The target was a PemK/MazF family toxin, the toxin half of a bacterial type II toxin-antitoxin system, from the Terrabacteria group.

Target sequence: MTTYNRGDVVLVPFPFTSQGQTKQRPALVVSVFAYNDSCPDVILASITSNPNPLTHVGDHRIVAWQAAGLDDPSIVQAKLVTVENGIIQQKIGELQPQDLSQYEQGLRTALGL

The binder was an antibody Fv, with residues numbered sequentially along each chain.

Starting heavy and light chains: VH: EVQLQQSGAELVKAGASVKLSCPASGLSPNGSLSHWVKQRPEQGLEWIGRIRMDRGKTKFDPKFQGKATITADTSSNTAYLQLSSLTSEDTAVYYCARVDSSNKYYWGQGTTLTVSS VL: DIQMTQSSSSFSVSLGDRVTITCKATEDIDNPIAWYQQKPGSAPRLLISGASTLATGVPSRFSGSGSGKDYTLSITSLQTEDVATYYCQQTVSSVETFGGGTKLEIK

The two are predicted to dock like this:
Amino acid sequence: MTTYNRGDVVLVPFPFTSQGQTKQRPALVVSVFAYNDSCPDVILASITSNPNPLTHVGDHRIVAWQAAGLDDPSIVQAKLVTVENGIIQQKIGELQPQDLSQYEQGLRTALGL
Amino acid sequence: EVQLQQSGAELVKAGASVKLSCPASGLSPNGSLSHWVKQRPEQGLEWIGRIRMDRGKTKFDPKFQGKATITADTSSNTAYLQLSSLTSEDTAVYYCARVDSSNKYYWGQGTTLTVSS
Amino acid sequence: DIQMTQSSSSFSVSLGDRVTITCKATEDIDNPIAWYQQKPGSAPRLLISGASTLATGVPSRFSGSGSGKDYTLSITSLQTEDVATYYCQQTVSSVETFGGGTKLEIK
Repeated sequence: MTTYNRGDVVLVPFPFTSQGQTKQRPALVVSVFAYNDSCPDVILASITSNPNPLTHVGDHRIVAWQAAGLDDPSIVQAKLVTVENGIIQQKIGELQPQDLSQYEQGLRTALGL
Repeated sequence: EVQLQQSGAELVKAGASVKLSCPASGLSPNGSLSHWVKQRPEQGLEWIGRIRMDRGKTKFDPKFQGKATITADTSSNTAYLQLSSLTSEDTAVYYCARVDSSNKYYWGQGTTLTVSS
Repeated sequence: DIQMTQSSSSFSVSLGDRVTITCKATEDIDNPIAWYQQKPGSAPRLLISGASTLATGVPSRFSGSGSGKDYTLSITSLQTEDVATYYCQQTVSSVETFGGGTKLEIK
């Protein structure tokens, strides 16, 4: 059993119903180890490879996207979703500390914490 | 110690193809990304493209589409650059670079390619 | 694709100078820019990532700044070993283009 940590970059499925094949998308594990280890769920943040300027509170352009295991320059967003932990297909990396800290700061602002 | 030991200098006739290699030691192909960069004599750096070593996904500068092919062999921890239909404009030093999962950058020594008529 | 322009191709400099090298993008890139140093006969060396983050082992006399389209690399108190060519590179798009380079030469 793999228990994920906050800061892990993972692949999750995005099904193509018309073709039967599942496309994978990257996401950031936001929930902490204690939550992930005790719950059947994890809380994920969306990662997108969109070159557009940052437009929303909580968006963070990942500086060290290459080291994080991402294939393209990417933005992590304050778009959170809770999923069953079994839906995660693999860990592909983790955010460097500076990227994680900057994202956390923006997420706190977006949530009013 | 991480080392990128690029293949040796090449002298190749115009119109032919060449395949340059960049074997790496001291780092895992998993979680790393390889780049290829061109530098013509007394000119600047030109980014050719990259490959995610363990997943094989590539990206290229459009001006190298059809000219360059980048592949990886994870078992030998080697990235390759193949150049086709060589012309004198392809005479350059070709660098490989690797970014590891700790955001460390490593550069090979460069491979000199000379294209003769 | 995003193009990077370094308007000065060379500077004549003296030891101890403050040197500022500029790089302009064709689109807003929001700080994912790298700076490289290259000496003749050698591979490039990463100096700065994320517009302002020094790479491991880079002396503190190097600094980077900028936002939007306009970025700078600064060297305070130029040393002999800083004589080189400097390149910017954008890493915000899938095509990671370099600037044309700025060569520093001793007077």

The site on the target centred on helical Trp65, Gln66 and Ala67 and the loop from Gly69 to Pro73, which carries the acidic Asp71 and Asp72. Arg61 and Gln96 lay in flanking loops. Every structure and change in binding here came from computation, not experiment. Binder residues are labelled heavy or light, and their partners belong to the target.

## Heavy 102 and light 91

The variant with heavy Ser102Glu and light Thr91Ala was flagged as binding far more loosely, by prediction, than the starting design. Heavy Ser102 had only grazed Ala67 and Gln96, while light Thr91 had hydrogen-bonded to Trp65 through its backbone. Alanine retains that backbone, but the variant could not be placed reliably on the target, so the cause stayed unclear.

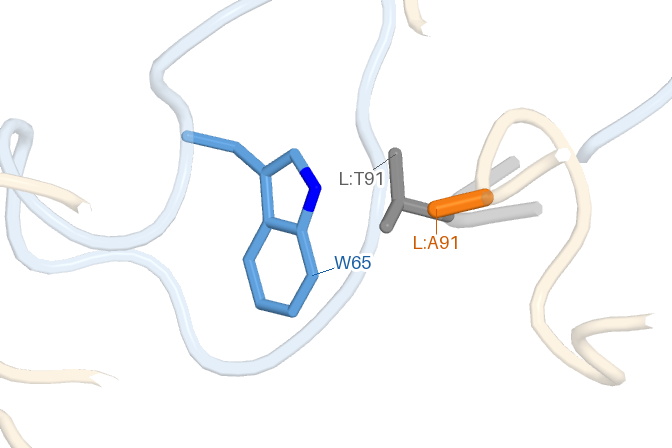
Light Thr91Ala beside target Trp65, with the old side chain gray, the new one orange and target residues blue. Throughout, dashed lines are the polar contacts of just the one model drawn; a bond that most other predictions lack is treated as absent in the text.

## Heavy 102 and light 94

Heavy Ser102Arg with light Ser94Ala sharply decreased predicted affinity. Light Ser94 had just brushed Asp72 and Pro73, and again no dependable complex emerged. Heavy 102 had now appeared in losing variants with either charge, hinting at little room for a long side chain, though neither replacement was tested alone.

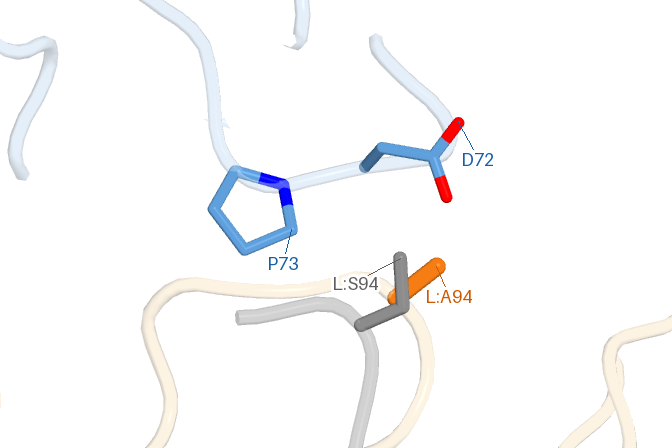
Light Ser94Ala with target Asp72 and Pro73.

## Heavy 33 and 55

Next to the starting design, the variant with heavy Leu33Tyr and Arg55Asn was predicted to bind worse. Tyrosine kept leucine's packing on Trp65 and Gln66 and added a hydrogen bond to the Leu70 backbone. Asparagine, however, gave up arginine's salt bridge to Asp71 and its bond to the Gly69 backbone. Heavy Arg52 also lost its hold on Gln66, Gly69 and Leu70. New contacts, from heavy Lys57 to Asp71 and light Thr53 to Gln98, apparently did not compensate.

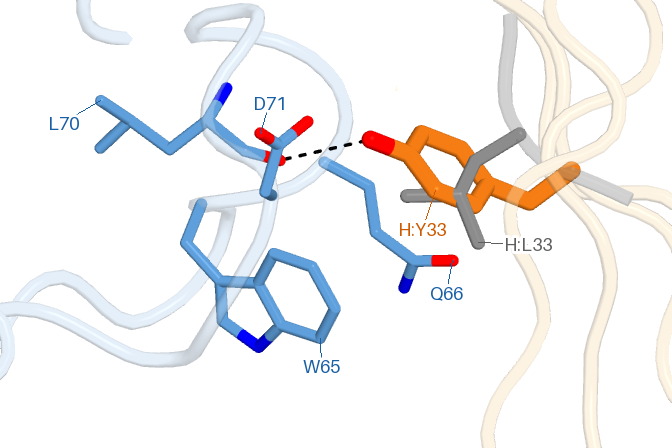
Heavy Leu33Tyr with target Trp65, Gln66, Leu70 and Asp71.

## Heavy 52 and light 92

For heavy Arg52His with light Val92Leu, the computed verdict was strongly destabilizing for binding. Heavy Arg52 had bonded to the backbones of Gln66 and Leu70, lain against Gly69 and paired with Asp71. Histidine, shorter and mostly neutral, scarcely reached that loop, which probably explains much of the loss. Light Leu92 packed on Arg61 as valine had, while light Thr91 lost its bond to Trp65.

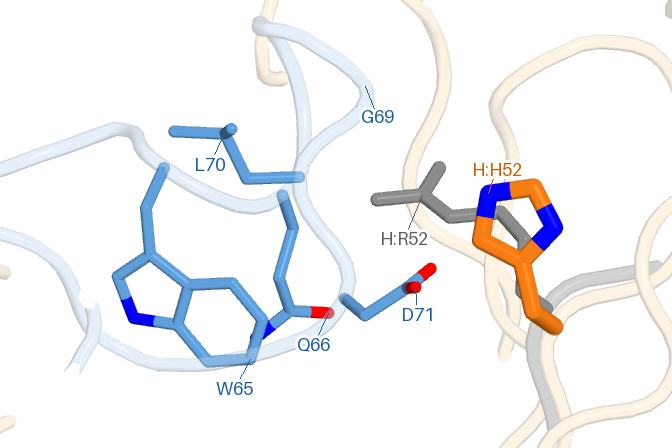
Heavy Arg52His with target Trp65, Gln66, Gly69, Leu70 and Asp71.

## Light 93 and 96

The light Ser93Phe and Glu96Asn variant looked, in the model, like a far worse binder than the starting design. Serine had sat at the edge of Pro73, and glutamate had rested on Trp65. Crowding by phenylalanine or the shorter reach of asparagine might have mattered, but no trustworthy pose could show it.

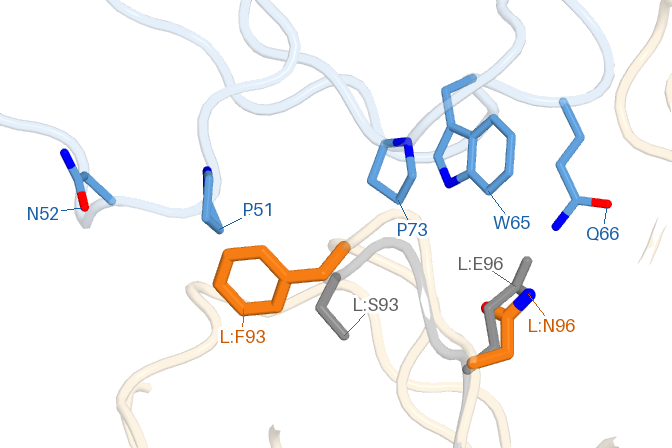
Light Ser93Phe and Glu96Asn laid onto the earlier design's pose, with target Pro51, Asn52, Trp65, Gln66 and Pro73.

## Heavy 57 and light 96

Heavy Lys57Arg with light Glu96Arg was flagged for much looser predicted binding. Heavy Lys57 had packed on Asp71 and formed a salt bridge with Asp72, which arginine could in principle retain. The light replacement reversed a charge beside Trp65 and seemed the harsher change, though the uncertain complex left that a guess.

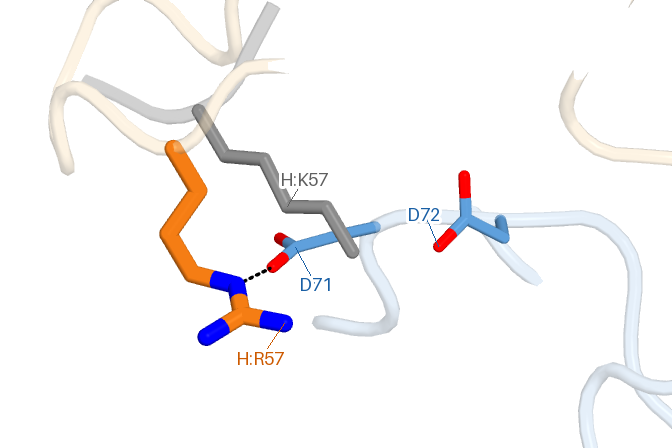
Heavy Lys57Arg with target Asp71 and Asp72.

## Heavy 52 and light 30

Heavy Arg52Gln with light Asp30Met greatly lowered computed affinity and left no reliable pose. Light Asp30 had only skimmed Leu54 and Arg61. Glutamine can donate hydrogen bonds but cannot form heavy Arg52's salt bridge to Asp71, so, as with histidine, lost charge and reach were plausible causes.

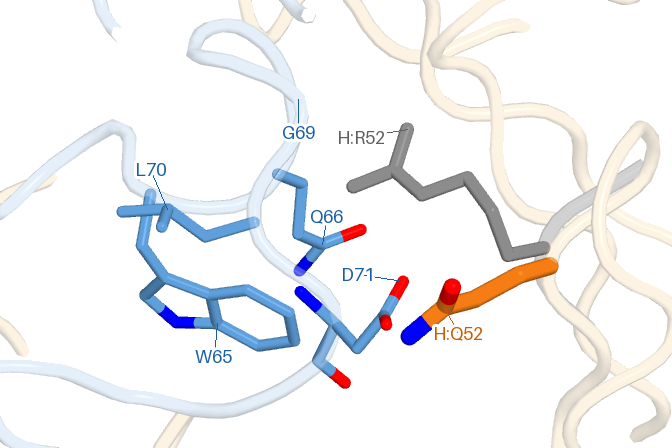
Heavy Arg52Gln laid onto the earlier design's pose, with target Trp65, Gln66, Gly69, Leu70 and Asp71.

## Heavy 57 and light 96 again

Compared with the starting design, the heavy Lys57Leu and light Glu96Gly variant was expected to bind far worse. Leucine removed the charge facing Asp72, and glycine removed the side chain touching Trp65. Either could have hurt, and the model found no convincing arrangement to distinguish them.

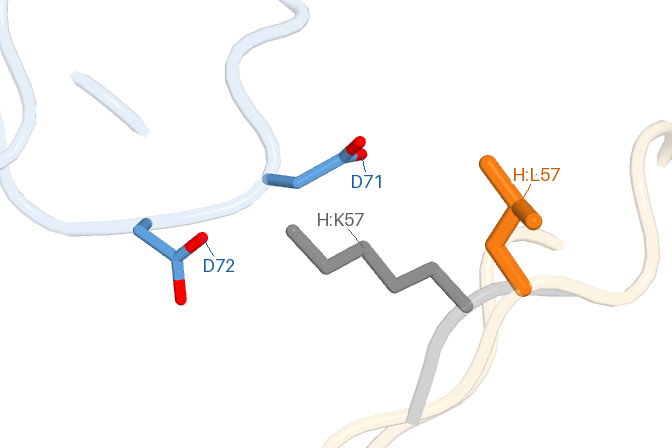
Heavy Lys57Leu laid onto the earlier design's pose, with target Asp71 and Asp72.

## Light 92 and 94

For light Val92Tyr with Ser94Ala, the predicted verdict was stabilizing for binding. Valine had simply packed on Arg61, whereas tyrosine both packed and hydrogen-bonded there. An aromatic ring with a hydroxyl suits arginine's flat, polar end. Alanine remained as peripheral to Asp72 and Pro73 as serine, so tyrosine was the likelier contributor, although it was not isolated. Both replacements were carried forward in the new best design so far.

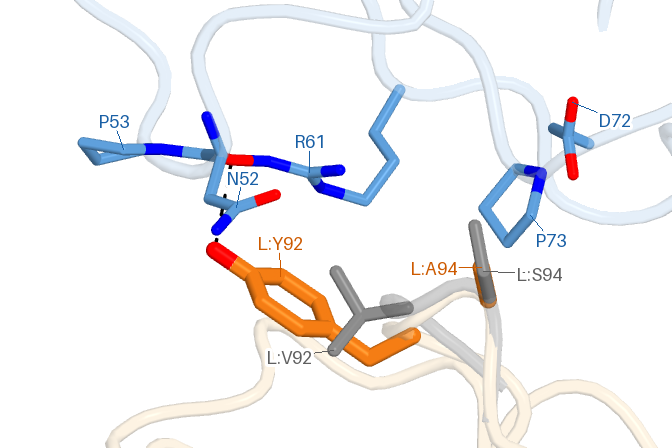
Light Val92Tyr and Ser94Ala with target Asn52, Pro53, Arg61, Asp72 and Pro73.

## Heavy 50 and light 50

The heavy Arg50Lys and light Gly50Leu variant looked like a much poorer predicted binder than the best design so far. Heavy Arg50 had packed on Trp65, bonded to the Asp71 backbone and paired with Asp72. Lysine keeps the charge but lacks arginine's broad hydrogen-bonding head. Leucine also added bulk where glycine had grazed Val63. With no dependable pose, both explanations remained possible.

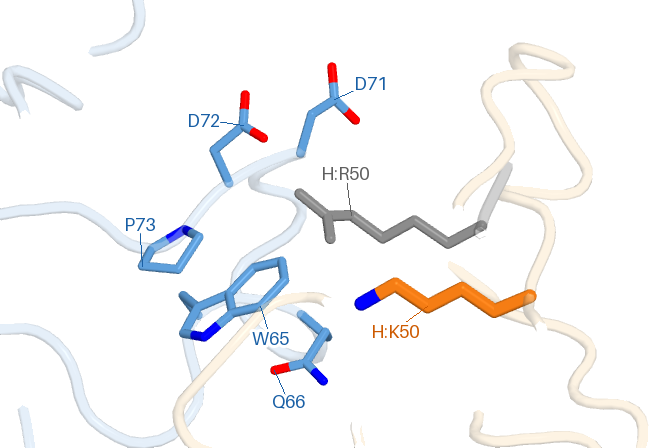
Heavy Arg50Lys with target Trp65, Gln66, Asp71, Asp72 and Pro73.

## Heavy 33 and light 92

Heavy Leu33Pro with light Tyr92Lys was flagged as far looser in modelled binding. Proline still packed on Gln66, as leucine did in the best design so far. Lysine packed on Arg61 but traded tyrosine's hydrogen bond for a nearby like charge, suggesting repulsion. Packing of heavy Arg55 on Ile92 and light Glu96 on Trp65 also disappeared.

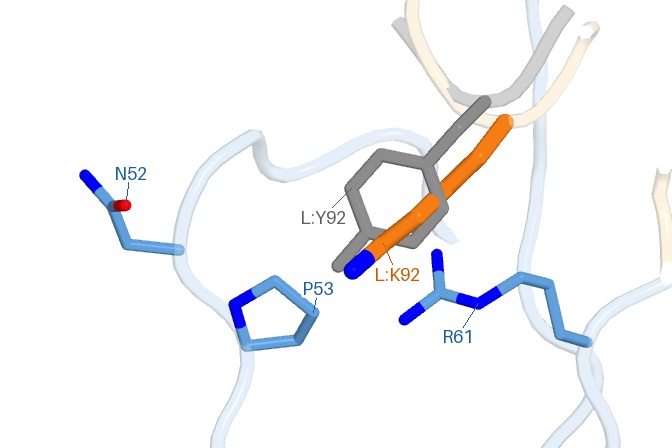
Light Tyr92Lys with target Asn52, Pro53 and Arg61.

## Light 30 and 92

Light Asp30Arg with Tyr92Thr cut predicted affinity steeply. In the best design so far, light Asp30 formed a salt bridge with Arg61. The variant put a positive charge there and removed the tyrosine ring from the same target residue. That probably disfavored Arg61's neighborhood, but no credible complex confirmed it.

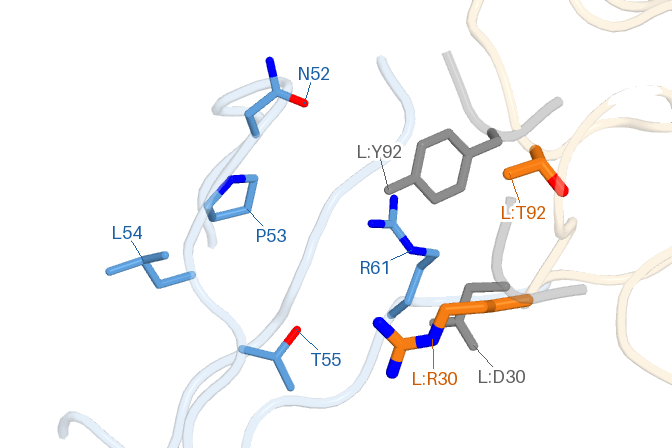
Light Tyr92Thr and Asp30Arg with target Asn52, Pro53, Leu54, Thr55 and Arg61.

## Heavy 31 and 52

Next to the best design so far, the heavy Gly31Asn and Arg52Val variant was computed to bind far worse, and its placement was uncertain. Glycine had made only glancing contact with Gln66. Valine could supply neither arginine's hydrogen bonds to the target backbone nor its charge for Asp71, consistent with the histidine and glutamine results.

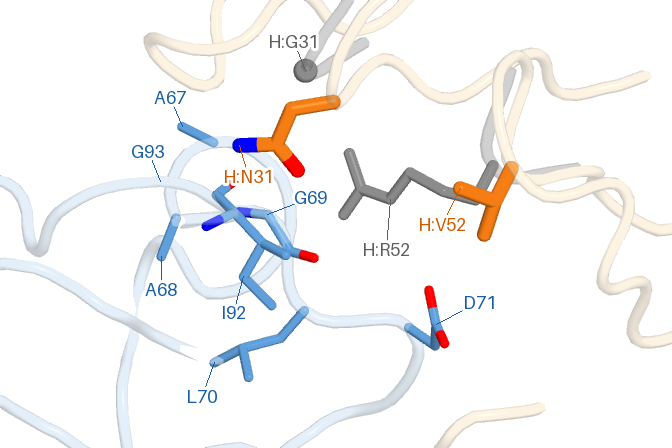
Heavy Arg52Val and Gly31Asn laid onto the earlier design's pose, with target Ala67, Ala68, Gly69, Leu70, Asp71, Ile92 and Gly93.

## Heavy 33 and light 30

For heavy Leu33Met with light Asp30Ser, the modelled verdict was stabilizing for binding. Where leucine had packed only on Gln66, the flexible, unbranched methionine reached Trp65 and Asp71 too, and heavy Arg52 gained a bond to the Gly69 backbone. Serine gave up the Arg61 salt bridge and made no lasting contact, while light Glu96 lost touch with Trp65 and Gln66. Better central packing may have outweighed those losses. Both replacements were kept in the new best design so far.

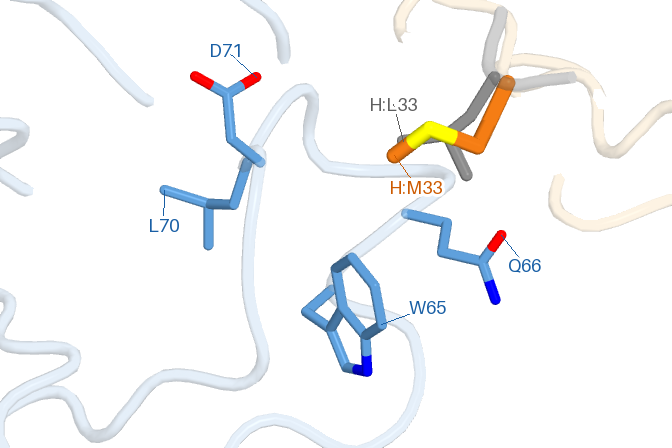
Heavy Leu33Met with target Trp65, Gln66, Leu70 and Asp71.

## Heavy 59 and light 92

The heavy Lys59His and light Tyr92Met variant looked, by prediction, like a worse binder than the best design so far. Histidine gained a hydrogen bond to Asp72, which lysine had hardly touched. Methionine kept the packing on Arg61 but lost tyrosine's hydrogen bond, plausibly the greater effect.

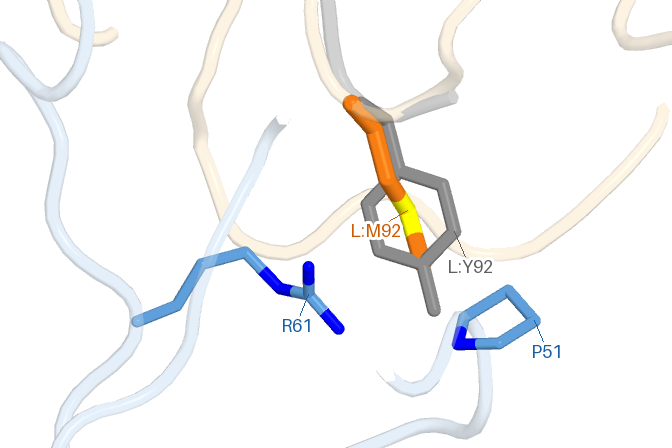
Light Tyr92Met with target Pro51 and Arg61.

## What the target wanted

The best design overall carried heavy Leu33Met and light Asp30Ser, Val92Tyr and Ser94Ala. It was predicted to bind far better than the start, with a confidently modelled interface.

Final heavy and light chains: VH: EVQLQQSGAELVKAGASVKLSCPASGLSPNGSMSHWVKQRPEQGLEWIGRIRMDRGKTKFDPKFQGKATITADTSSNTAYLQLSSLTSEDTAVYYCARVDSSNKYYWGQGTTLTVSS VL: DIQMTQSSSSFSVSLGDRVTITCKATEDISNPIAWYQQKPGSAPRLLISGASTLATGVPSRFSGSGSGKDYTLSITSLQTEDVATYYCQQTYSAVETFGGGTKLEIK

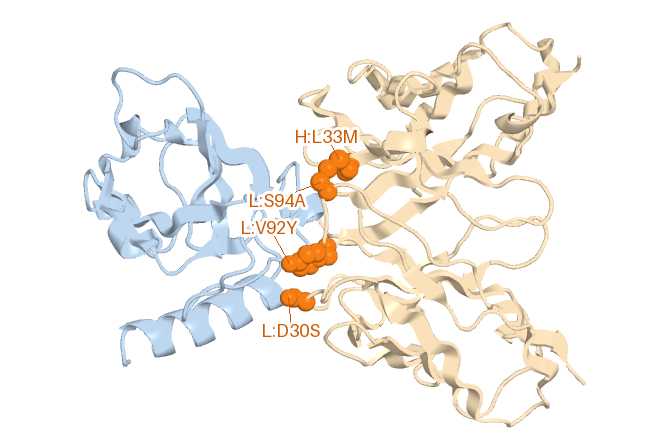
The whole final complex, with the target pale blue, the binder pale orange and side chains that differ from the start as orange spheres.

Because replacements came in pairs, single-position lessons remained inferences. The predictions favored a positive cluster facing Asp71 and Asp72: heavy Arg50, Arg52, Arg55 and Lys57, with the arginines also bonding to the target backbone. They favored flexible hydrophobic packing from heavy Met33 against Trp65 and Gln66, and an aromatic hydrogen-bonding partner for Arg61 in light Tyr92. Heavy His35 and Val99 met Gln66, while heavy Ser101 and Asn103 met Gln96, though none of these was varied.

The salt bridge from light 30 appeared dispensable. The predictions argued against positive charge near Arg61, long charged side chains at heavy 102 and, more tentatively, replacing light Glu96. Above all, they disfavored taking length or charge from the basic side chains that held the target's acidic loop.